# Nanobody variants against a MobB domain

The surface covered by this nanobody runs from an acidic helix with an exposed methionine across neighboring loops that mix hydrophobic and polar residues. It belongs to a molybdopterin-guanine dinucleotide biosynthesis protein B (MobB) domain-containing protein from Paenibacillaceae. All structures and binding outcomes here are computational estimates, and none has been measured.

Target sequence: MPTSIIQIVGFKNTGKTTLTAALVKQLAEAGCRVGTVKHDGHDFDIDHPGTDTWQHREAGAHKIAITSPHRTAIMEQRPTPLNELLQQFREMDWVIVEGFKQERYPKIVLIRKEEDEALVMQLEQVVAVASWYPVSFDGLPVFTVEDSAGMAAWIREERGKGAFVLEEPT

Starting nanobody (VHH, 117 residues): QLQLVESGGGLVQAGGSLRLSCTASGSVILMGWFRQGPGKEREFVAVIVWNSSKSYYVDSVKGRFTISRDNAKNTLYLQMNSLKSEDTAVYYCAANRMEGYPLTRYWGKGTRVTVSS

Predicted starting complex, target first:
């Protein structure tokens, strides 16, 4: 079955990371291989000062890899478009993308206050809403933010019907 | 295929008013207006959630523009008051409809609004 994708989007402080982590847990417990991609609009640091790979970066390395018997990390000193990143996940059953609001992949929109409801119109490829409060959009699935099990079951069921396919690049 | 038929654009002097209409050929979940000014990207203007009649606006038009609907005619309106030169744009009707996943977005052809100073 081809890799499936879903974005988790919303404004700051709507619970994107909490929901993403909860969905990853539900899907992994169901036996799915799950990847994640996160947009960070600011700089980030995963390495620690003084490590071997940190020293390689400080010396000017543009691409660094470290591997052990149990895991591998690759770091590149450039921005990478989402469509390019996703090519690295094609062996996964699911890729959950946190953020990248303007990208055109199927997405669950988190809403926390009434003003956030406008995102459902502003954004493309909305498949469901996760809401902090009661709300209805006729014909569109709405979950409470706490119902990660319901959301996970629903996206798996719809995947079985052919939804959420990560399409080949053209 | 949902069709959206727009009307009401034209030339108007600053401070004036104009009313846009958009009729949908079928059921919708959301309808709204976007606009594209000269040399600019298309931007959100206003939306109405069809069944609840809740409406939301971009900040630059709040208090001047009113979005509304006539459910019997399946028609969306945008009443534009106190028009400014920066409101000059092609205005596009947009609608979201559930036909499968994801929501399907439909666009009208656009209607030109020109605000002269």
């Amino acid at each position: 079955m081809p890799t499936s994708i879903i974005q988790i989007v919303g404004f700051k402080n709507t619970g994107k990371t909490t929901l993403t982590a909860a969905l990853v847990k539900q899907l992994a417990e169901a036996g799915c291989r799950v990847g994640t991609v996160k947009h960070d609009g600011h700089d980030f640091d995963i390495d620690h000062p003084g490590t071997d790979t940190w020293q390689h970066r400080e010396a000017g390395a543009h691409k660094i890899a470290i591997t052990s018997p149990h895991r591998t990390a690759i770091m590149e000193q450039r921005p990478t478009p989402l469509n390019e990143l996703l090519q690295q996940f094609r062996e996964m059953d699911w890729v959950i993308v946190e953020g990248f609001k303007q990208e055109r992949y199927p997405k669950i929109v988190l809403i926390r206050k009434e003003e956030d409801e406008a995102l459902v119109m502003q954004l493309e490829q909305v498949v469901a809403v996760a809401s902090w409060y009661p709300v209805s959009f006729d014909g569109l699935p709405v979950f409470t933010v706490e119902d990660s099990a319901g959301m996970a079951a629903w996206i798996r069921e719809e995947r079985g019907k052919g939804a959420f396919v990560l399409e080949e690049p053209t | 295929q949902l069709q959206l038929v727009e009307s009401g654009g034209g030339l108007v002097q600053a401070g004036g008013s104009l009313r846009l209409s958009c009729t949908a050929s079928g059921s919708v979940i959301l309808m709204g207006w976007f606009r594209q000014g000269p040399g600019k990207e298309r931007e959100f203007v206003a939306v109405i959630v069809w069944n609840s009649s809740k409406s939301y606006y971009v900040d630059s038009v709040k208090g001047r523009f009113t979005i509304s609907r006539d459910n019997a005619k399946n028609t969306l309106y945008l009443q534009m008051n106190s028009l400014k030169s920066e409101d000059t744009a092609v205005y596009y009707c947009a609608a979201n409809r559930m036909e499968g996943y994801p929501l399907t977005r439909y666009w009208g052809k656009g209607t030109r609004v020109t605000v002269s100073s």

Numbering is sequential along each chain and follows no antibody scheme. On the target, the helical stretch spans Glu114 to Gln122, and the main loop segments span Leu123 to Val127 and Val135 to Pro141. Each design is ranked against the parent sequence, meaning the best design up to that point.

## The end of the helix and the adjoining loop

The first design has tryptophan in place of Arg105 and is expected to be a much weaker binder. In the parent sequence, binder Arg105 lies against target Met121 and hydrogen-bonds to its backbone. The variant has no reliably modelled pose, but a rigid indole may be unable to reach that backbone as a flexible chain does.

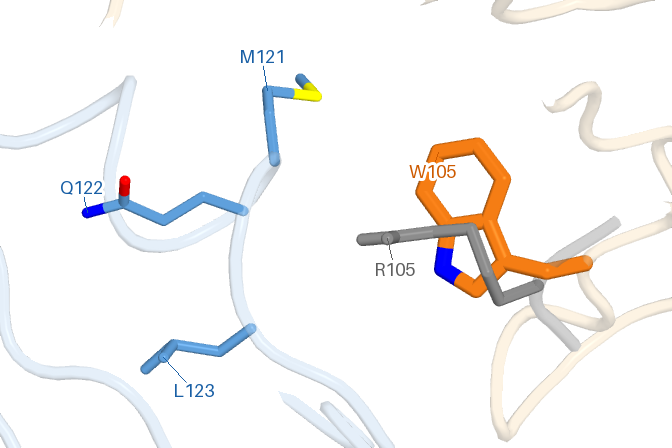
Tryptophan (orange, new) in place of binder Arg105 (gray, old), with target Met121, Gln122 and Leu123 in blue. Each close-up shows one of several predicted models, with close polar atoms joined by dashes; a bond that most other predictions lack is treated as absent in the text.

With tryptophan in place of Tyr101, computed binding goes down sharply. The binder's tyrosine rests against target Val127 and Glu158, whereas the variant cannot be placed with confidence. Aromatic character alone seems insufficient here, perhaps because the larger ring fits poorly. The starting design remains the parent sequence.

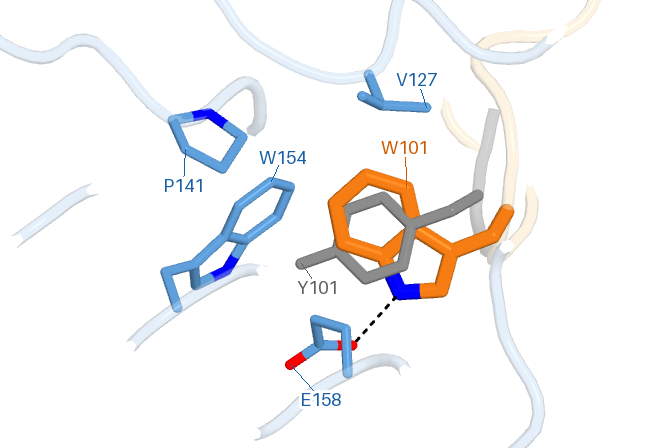
Tryptophan in place of binder Tyr101, with target Val127, Pro141, Trp154 and Glu158.

Valine in place of Ile29, together with lysine in place of Arg105, gives a far better predicted binder. The valine keeps isoleucine's contact with target Phe137 but no longer touches Asp138. The lysine preserves arginine's interactions with target Met121, adding a hydrogen bond to the Gln122 backbone and a salt bridge with Glu124. Elsewhere, binder Asn51 gains a hydrogen bond to target Ser136, and binder Asn96 settles against target Met121.

A positive amine plausibly suits the backbone carbonyls and acidic side chain at this helix end, although neither mutation is tested alone. Both are carried forward into the new parent sequence.

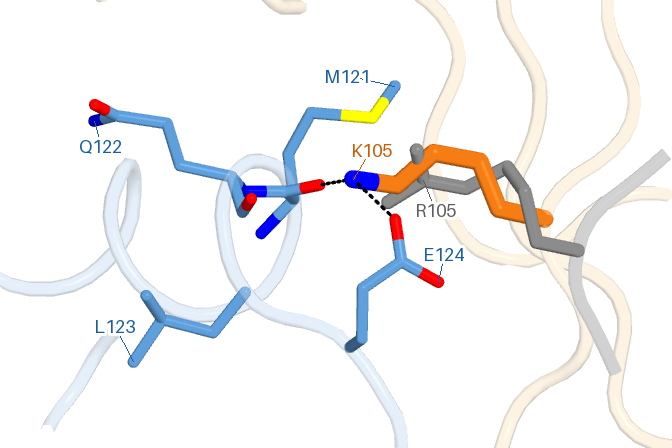
Lysine in place of binder Arg105, with target Met121, Gln122, Leu123 and Glu124.

## The hydrophobic center

Asparagine in place of Gly32 with isoleucine in place of Val47 is computed to be strongly unfavorable. Binder Gly32 only grazes target Met121, while binder Val47 sits against target Ala118 and Met121. Both mutations add bulk and may crowd the methionine, but no dependable pose is available to confirm this.

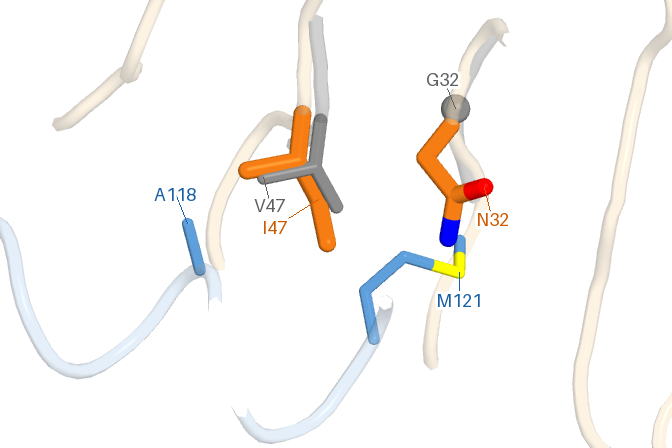
Isoleucine in place of binder Val47 and asparagine in place of Gly32, laid onto the parent pose beside target Ala118 and Met121.

The next design carries isoleucine in place of Leu30 and valine in place of Lys105, and the predicted effect is strongly negative. Binder Leu30 nestles among target Val120, Met121 and Phe137, where a differently branched isomer might fit badly. Valine, meanwhile, cannot supply the lysine's side-chain hydrogen bonds or salt bridge. The binding geometry becomes uncertain, and either mutation could be responsible.

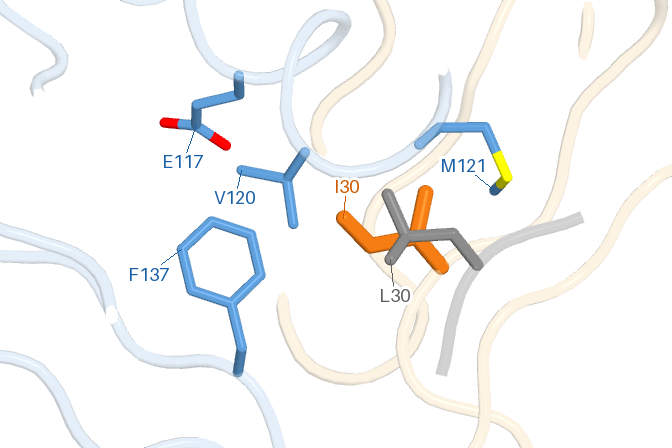
Isoleucine in place of binder Leu30, with target Glu117, Val120, Met121 and Phe137.

Combining alanine in place of Val29 with tryptophan in place of Leu103 yields a much poorer predicted binder. In the parent sequence, binder Val29 touches target Phe137, and binder Leu103 contacts target Val126 and Leu140 while forming a backbone-to-backbone hydrogen bond with Val126. No trustworthy pose emerges. Alanine may be too short for its contact, or the indole may force the backbones apart.

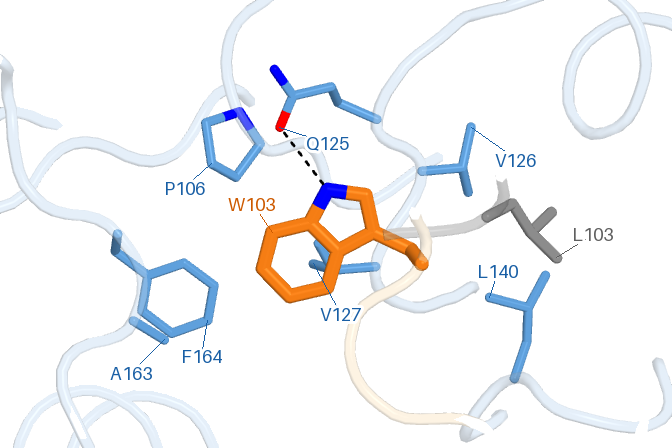
Tryptophan in place of binder Leu103, with target residues including Gln125, Val126, Val127, Leu140 and Phe164.

## The loop around target Phe137

Computed binding falls steeply with arginine in place of Asn51 and tyrosine in place of Leu103. Binder Asn51 hydrogen-bonds to target Ser136 and Asp138. Arginine could in principle pair with the aspartate, yet the variant has no well-defined position on the target. The arginine may be too long, or the tyrosine too bulky beside target Val126 and Leu140.

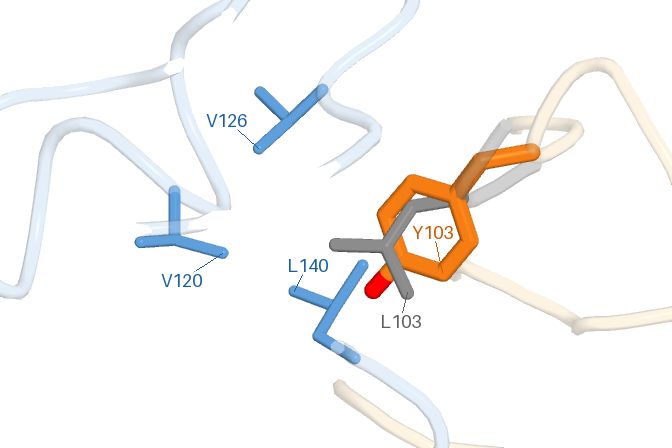
Tyrosine in place of binder Leu103, with target Val120, Val126 and Leu140.

A design with only tyrosine in place of Asn51 is expected to be a weaker binder. The hydrogen bonds to target Ser136 and Asp138 disappear, and the tyrosine finds no lasting partner. Added packing between binder Lys54 and target Glu114 does not make up the difference, suggesting that a compact polar group suits this loop better than a large ring.

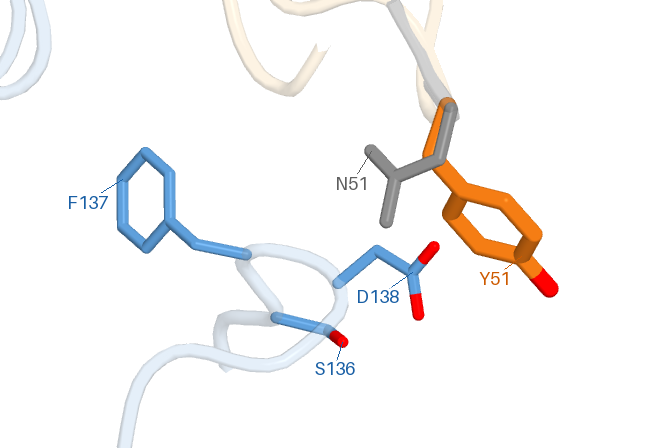
Tyrosine in place of binder Asn51, with target Ser136, Phe137 and Asp138.

For arginine in place of Leu30 with aspartate in place of Asn51, the predicted effect is large and negative. The complex cannot be modelled reliably, but both mutations introduce a potentially awkward charge. Arginine would enter the hydrophobic patch of target Val120, Met121 and Phe137, and aspartate would face the like charge of target Asp138.

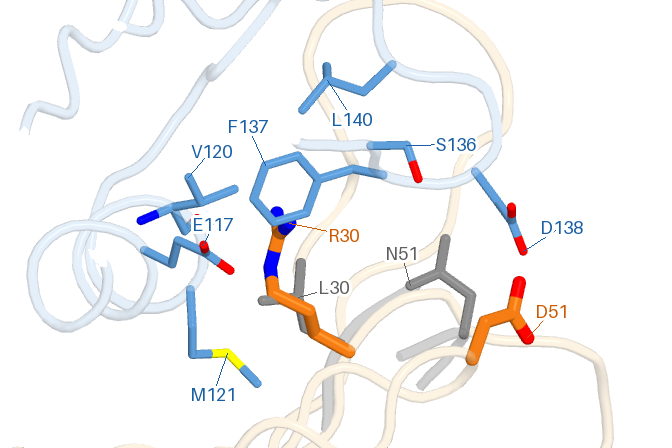
Arginine in place of binder Leu30 and aspartate in place of Asn51, laid onto the parent pose near target Val120, Met121, Ser136, Phe137 and Asp138.

Serine in place of Gly32, again with aspartate in place of Asn51, is computed to be highly unfavorable. Serine adds a polar group where glycine just brushes target Met121. Aspartate keeps asparagine's shape but cannot ordinarily donate a side-chain hydrogen bond to target Asp138. The pose is unresolved and the effects cannot be separated. The parent sequence still differs from the start only by Val29 and Lys105.

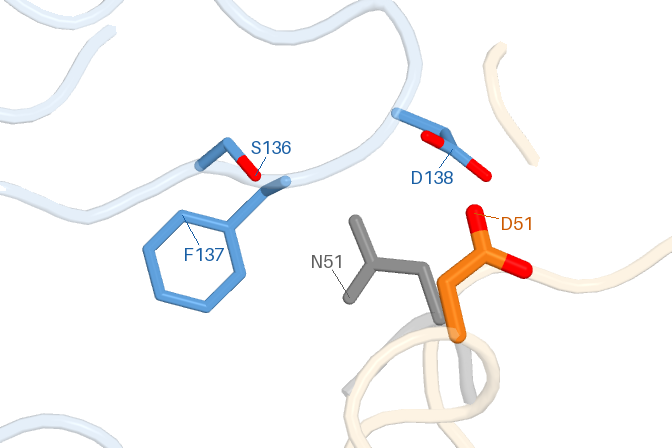
Aspartate in place of binder Asn51, laid onto the parent pose beside target Ser136, Phe137 and Asp138.

## Along the helix

With alanine in place of Asn96, computed binding goes up. The binder's asparagine hydrogen-bonds to the backbone of target Val120 and leans on Met121, whereas alanine makes only marginal contact with Met121. These lost contacts do not explain the gain. Possibly, burying the amide costs more than its hydrogen bond returns. Ala96 joins the parent sequence.

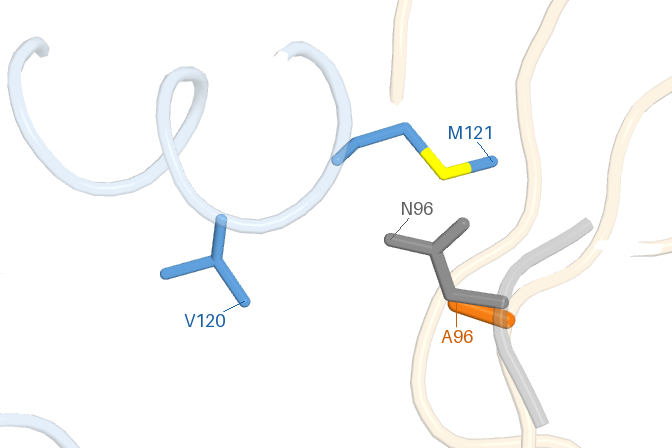
Alanine in place of binder Asn96, with target Val120 and Met121.

Alanine in place of Val49 plus histidine in place of Tyr56 makes a far poorer predicted binder. Alanine loses valine's contact with target Phe137. Histidine retains the hydrogen bond to the target Glu114 backbone and still touches Glu114 and Glu117, but lacks tyrosine's hydrogen bond to Glu117 and its packing against Glu115 and Ala118. Binder Asn51 also loses its hydrogen bond to target Ser136. Thinner contact with both helix and loop probably accounts for the decline.

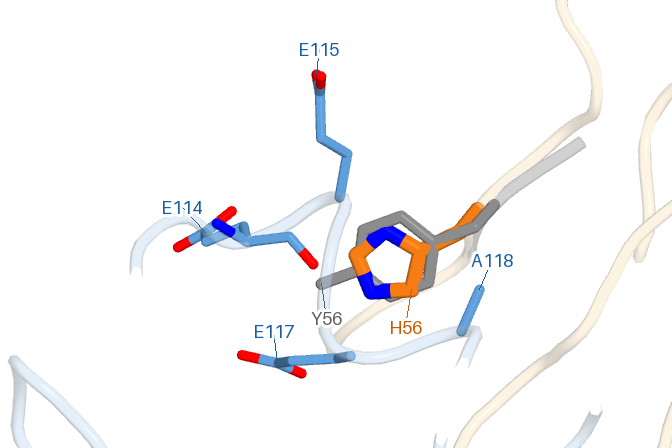
Histidine in place of binder Tyr56, with target Glu114, Glu115, Glu117 and Ala118.

The design with histidine in place of Leu30 is expected to be a far weaker binder. Leucine's contacts with target Val120, Met121 and Phe137 give way to an uncertain arrangement of the chains. This single mutation isolates the position and suggests that a flat, polar ring matches the hydrophobic patch poorly.

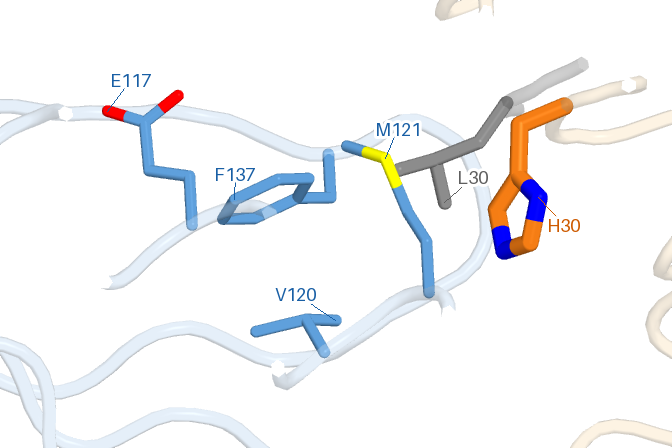
Histidine in place of binder Leu30, with target Glu117, Val120, Met121 and Phe137.

## Around target Met121 and Gln125

Leucine in place of Ala95 together with leucine in place of Pro102 is computed to be favorable. Binder position 95 still only skims target Met121, and position 102 still lies against target Gln125. Nearby, binder Tyr101 trades its contact with target Glu158 for a hydrogen bond to the backbone of target Phe164, and binder Leu103 picks up the packing against target Leu140 seen in earlier designs. Removing proline may let the binder loop adjust, but neither mutation can be credited alone. Both enter the parent sequence.

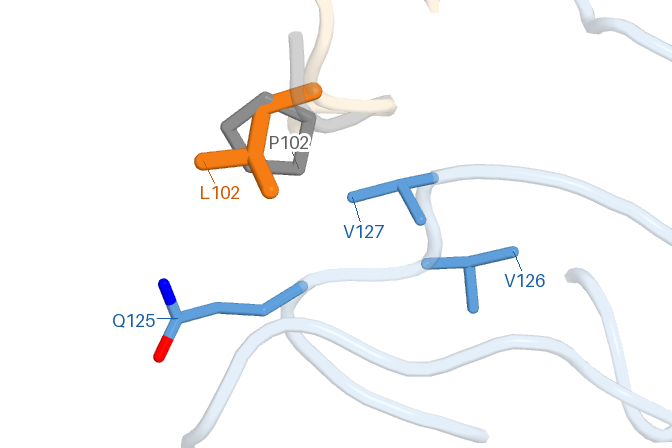
Leucine in place of binder Pro102, with target Gln125, Val126 and Val127.

Lysine in place of Leu30 sends computed binding sharply down. The leucine of this parent sequence rests on target Met121, and the variant has no convincing pose. The likely cost is a charge in nonpolar surroundings. Together with the histidine, arginine and isoleucine designs, this is consistent with a site that prefers both the hydrophobicity and the shape of leucine.

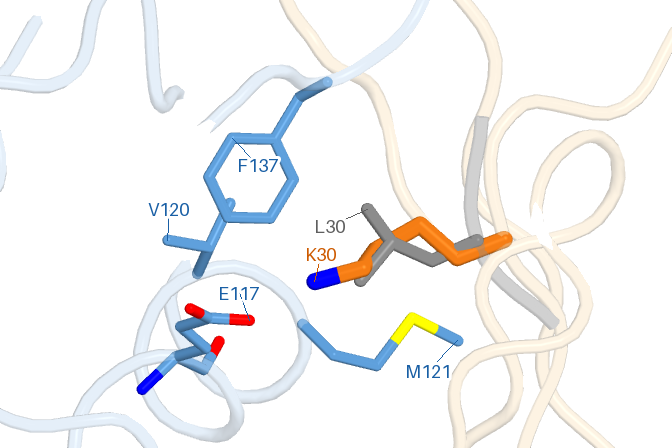
Lysine in place of binder Leu30, with target Glu117, Val120, Met121 and Phe137.

Glutamate in place of Leu102 with glycine in place of Lys105 has a strongly negative predicted effect. Glutamate maintains the contact with target Gln125, but glycine loses all of lysine's interactions with target Met121, Gln122 and Glu124. Binder Phe34 gains contact with target Gln122, while binder Asn51 loses its hydrogen bonds to target Ser136 and binder Tyr56 leaves target Ala118. Losing the lysine is a plausible cause, though added negative charge near an acidic surface may also contribute.

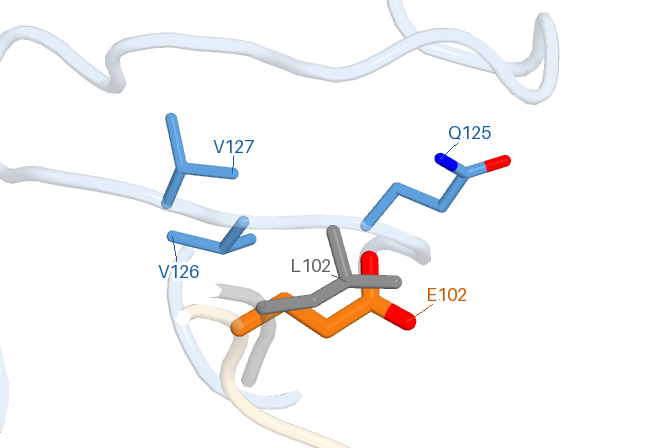
Glutamate in place of binder Leu102, with target Gln125, Val126 and Val127.

## The interface as a whole

The highest-ranked design carries Val29, Leu95, Ala96, Leu102 and Lys105, and is expected to be a much stronger binder than the start, with a confidently modelled interface.

Its sequence: QLQLVESGGGLVQAGGSLRLSCTASGSVVLMGWFRQGPGKEREFVAVIVWNSSKSYYVDSVKGRFTISRDNAKNTLYLQMNSLKSEDTAVYYCALARMEGYLLTKYWGKGTRVTVSS

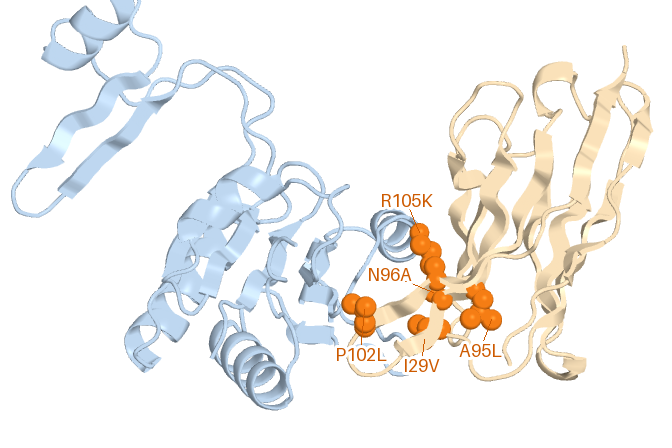
The whole complex, with the target in pale blue, the binder in pale orange and side chains that differ from the start as orange spheres.

The predictions favor a closely fitted hydrophobic center. Binder Leu30, Phe34 and Val47 surround target Met121, binder Val29 and Val49 meet target Phe137, and binder Met98 and Leu103 cover target Leu140. Leu103 also pairs its backbone with that of target Val126.

Around this center, they favor hydrogen-bond donors and positive charges. Binder Lys54 and Tyr56 engage target Glu114 and Glu117, a compact Asn51 bonds to target Ser136, Tyr101 reaches the backbone of target Phe164, and a flexible Lys105 links the helix end to target Glu124. Alanine is preferred to asparagine at binder position 96, while the leucines at 95 and 102 are supported only as a pair.

Single mutations argue against histidine or lysine at binder position 30, tyrosine at 51, and tryptophan at 101 or 105. Paired mutations caution, less specifically, against extra bulk at 32, 47 or 103, a charge at 51, and side chains smaller than the favored ones at 29, 49, 56 or 105.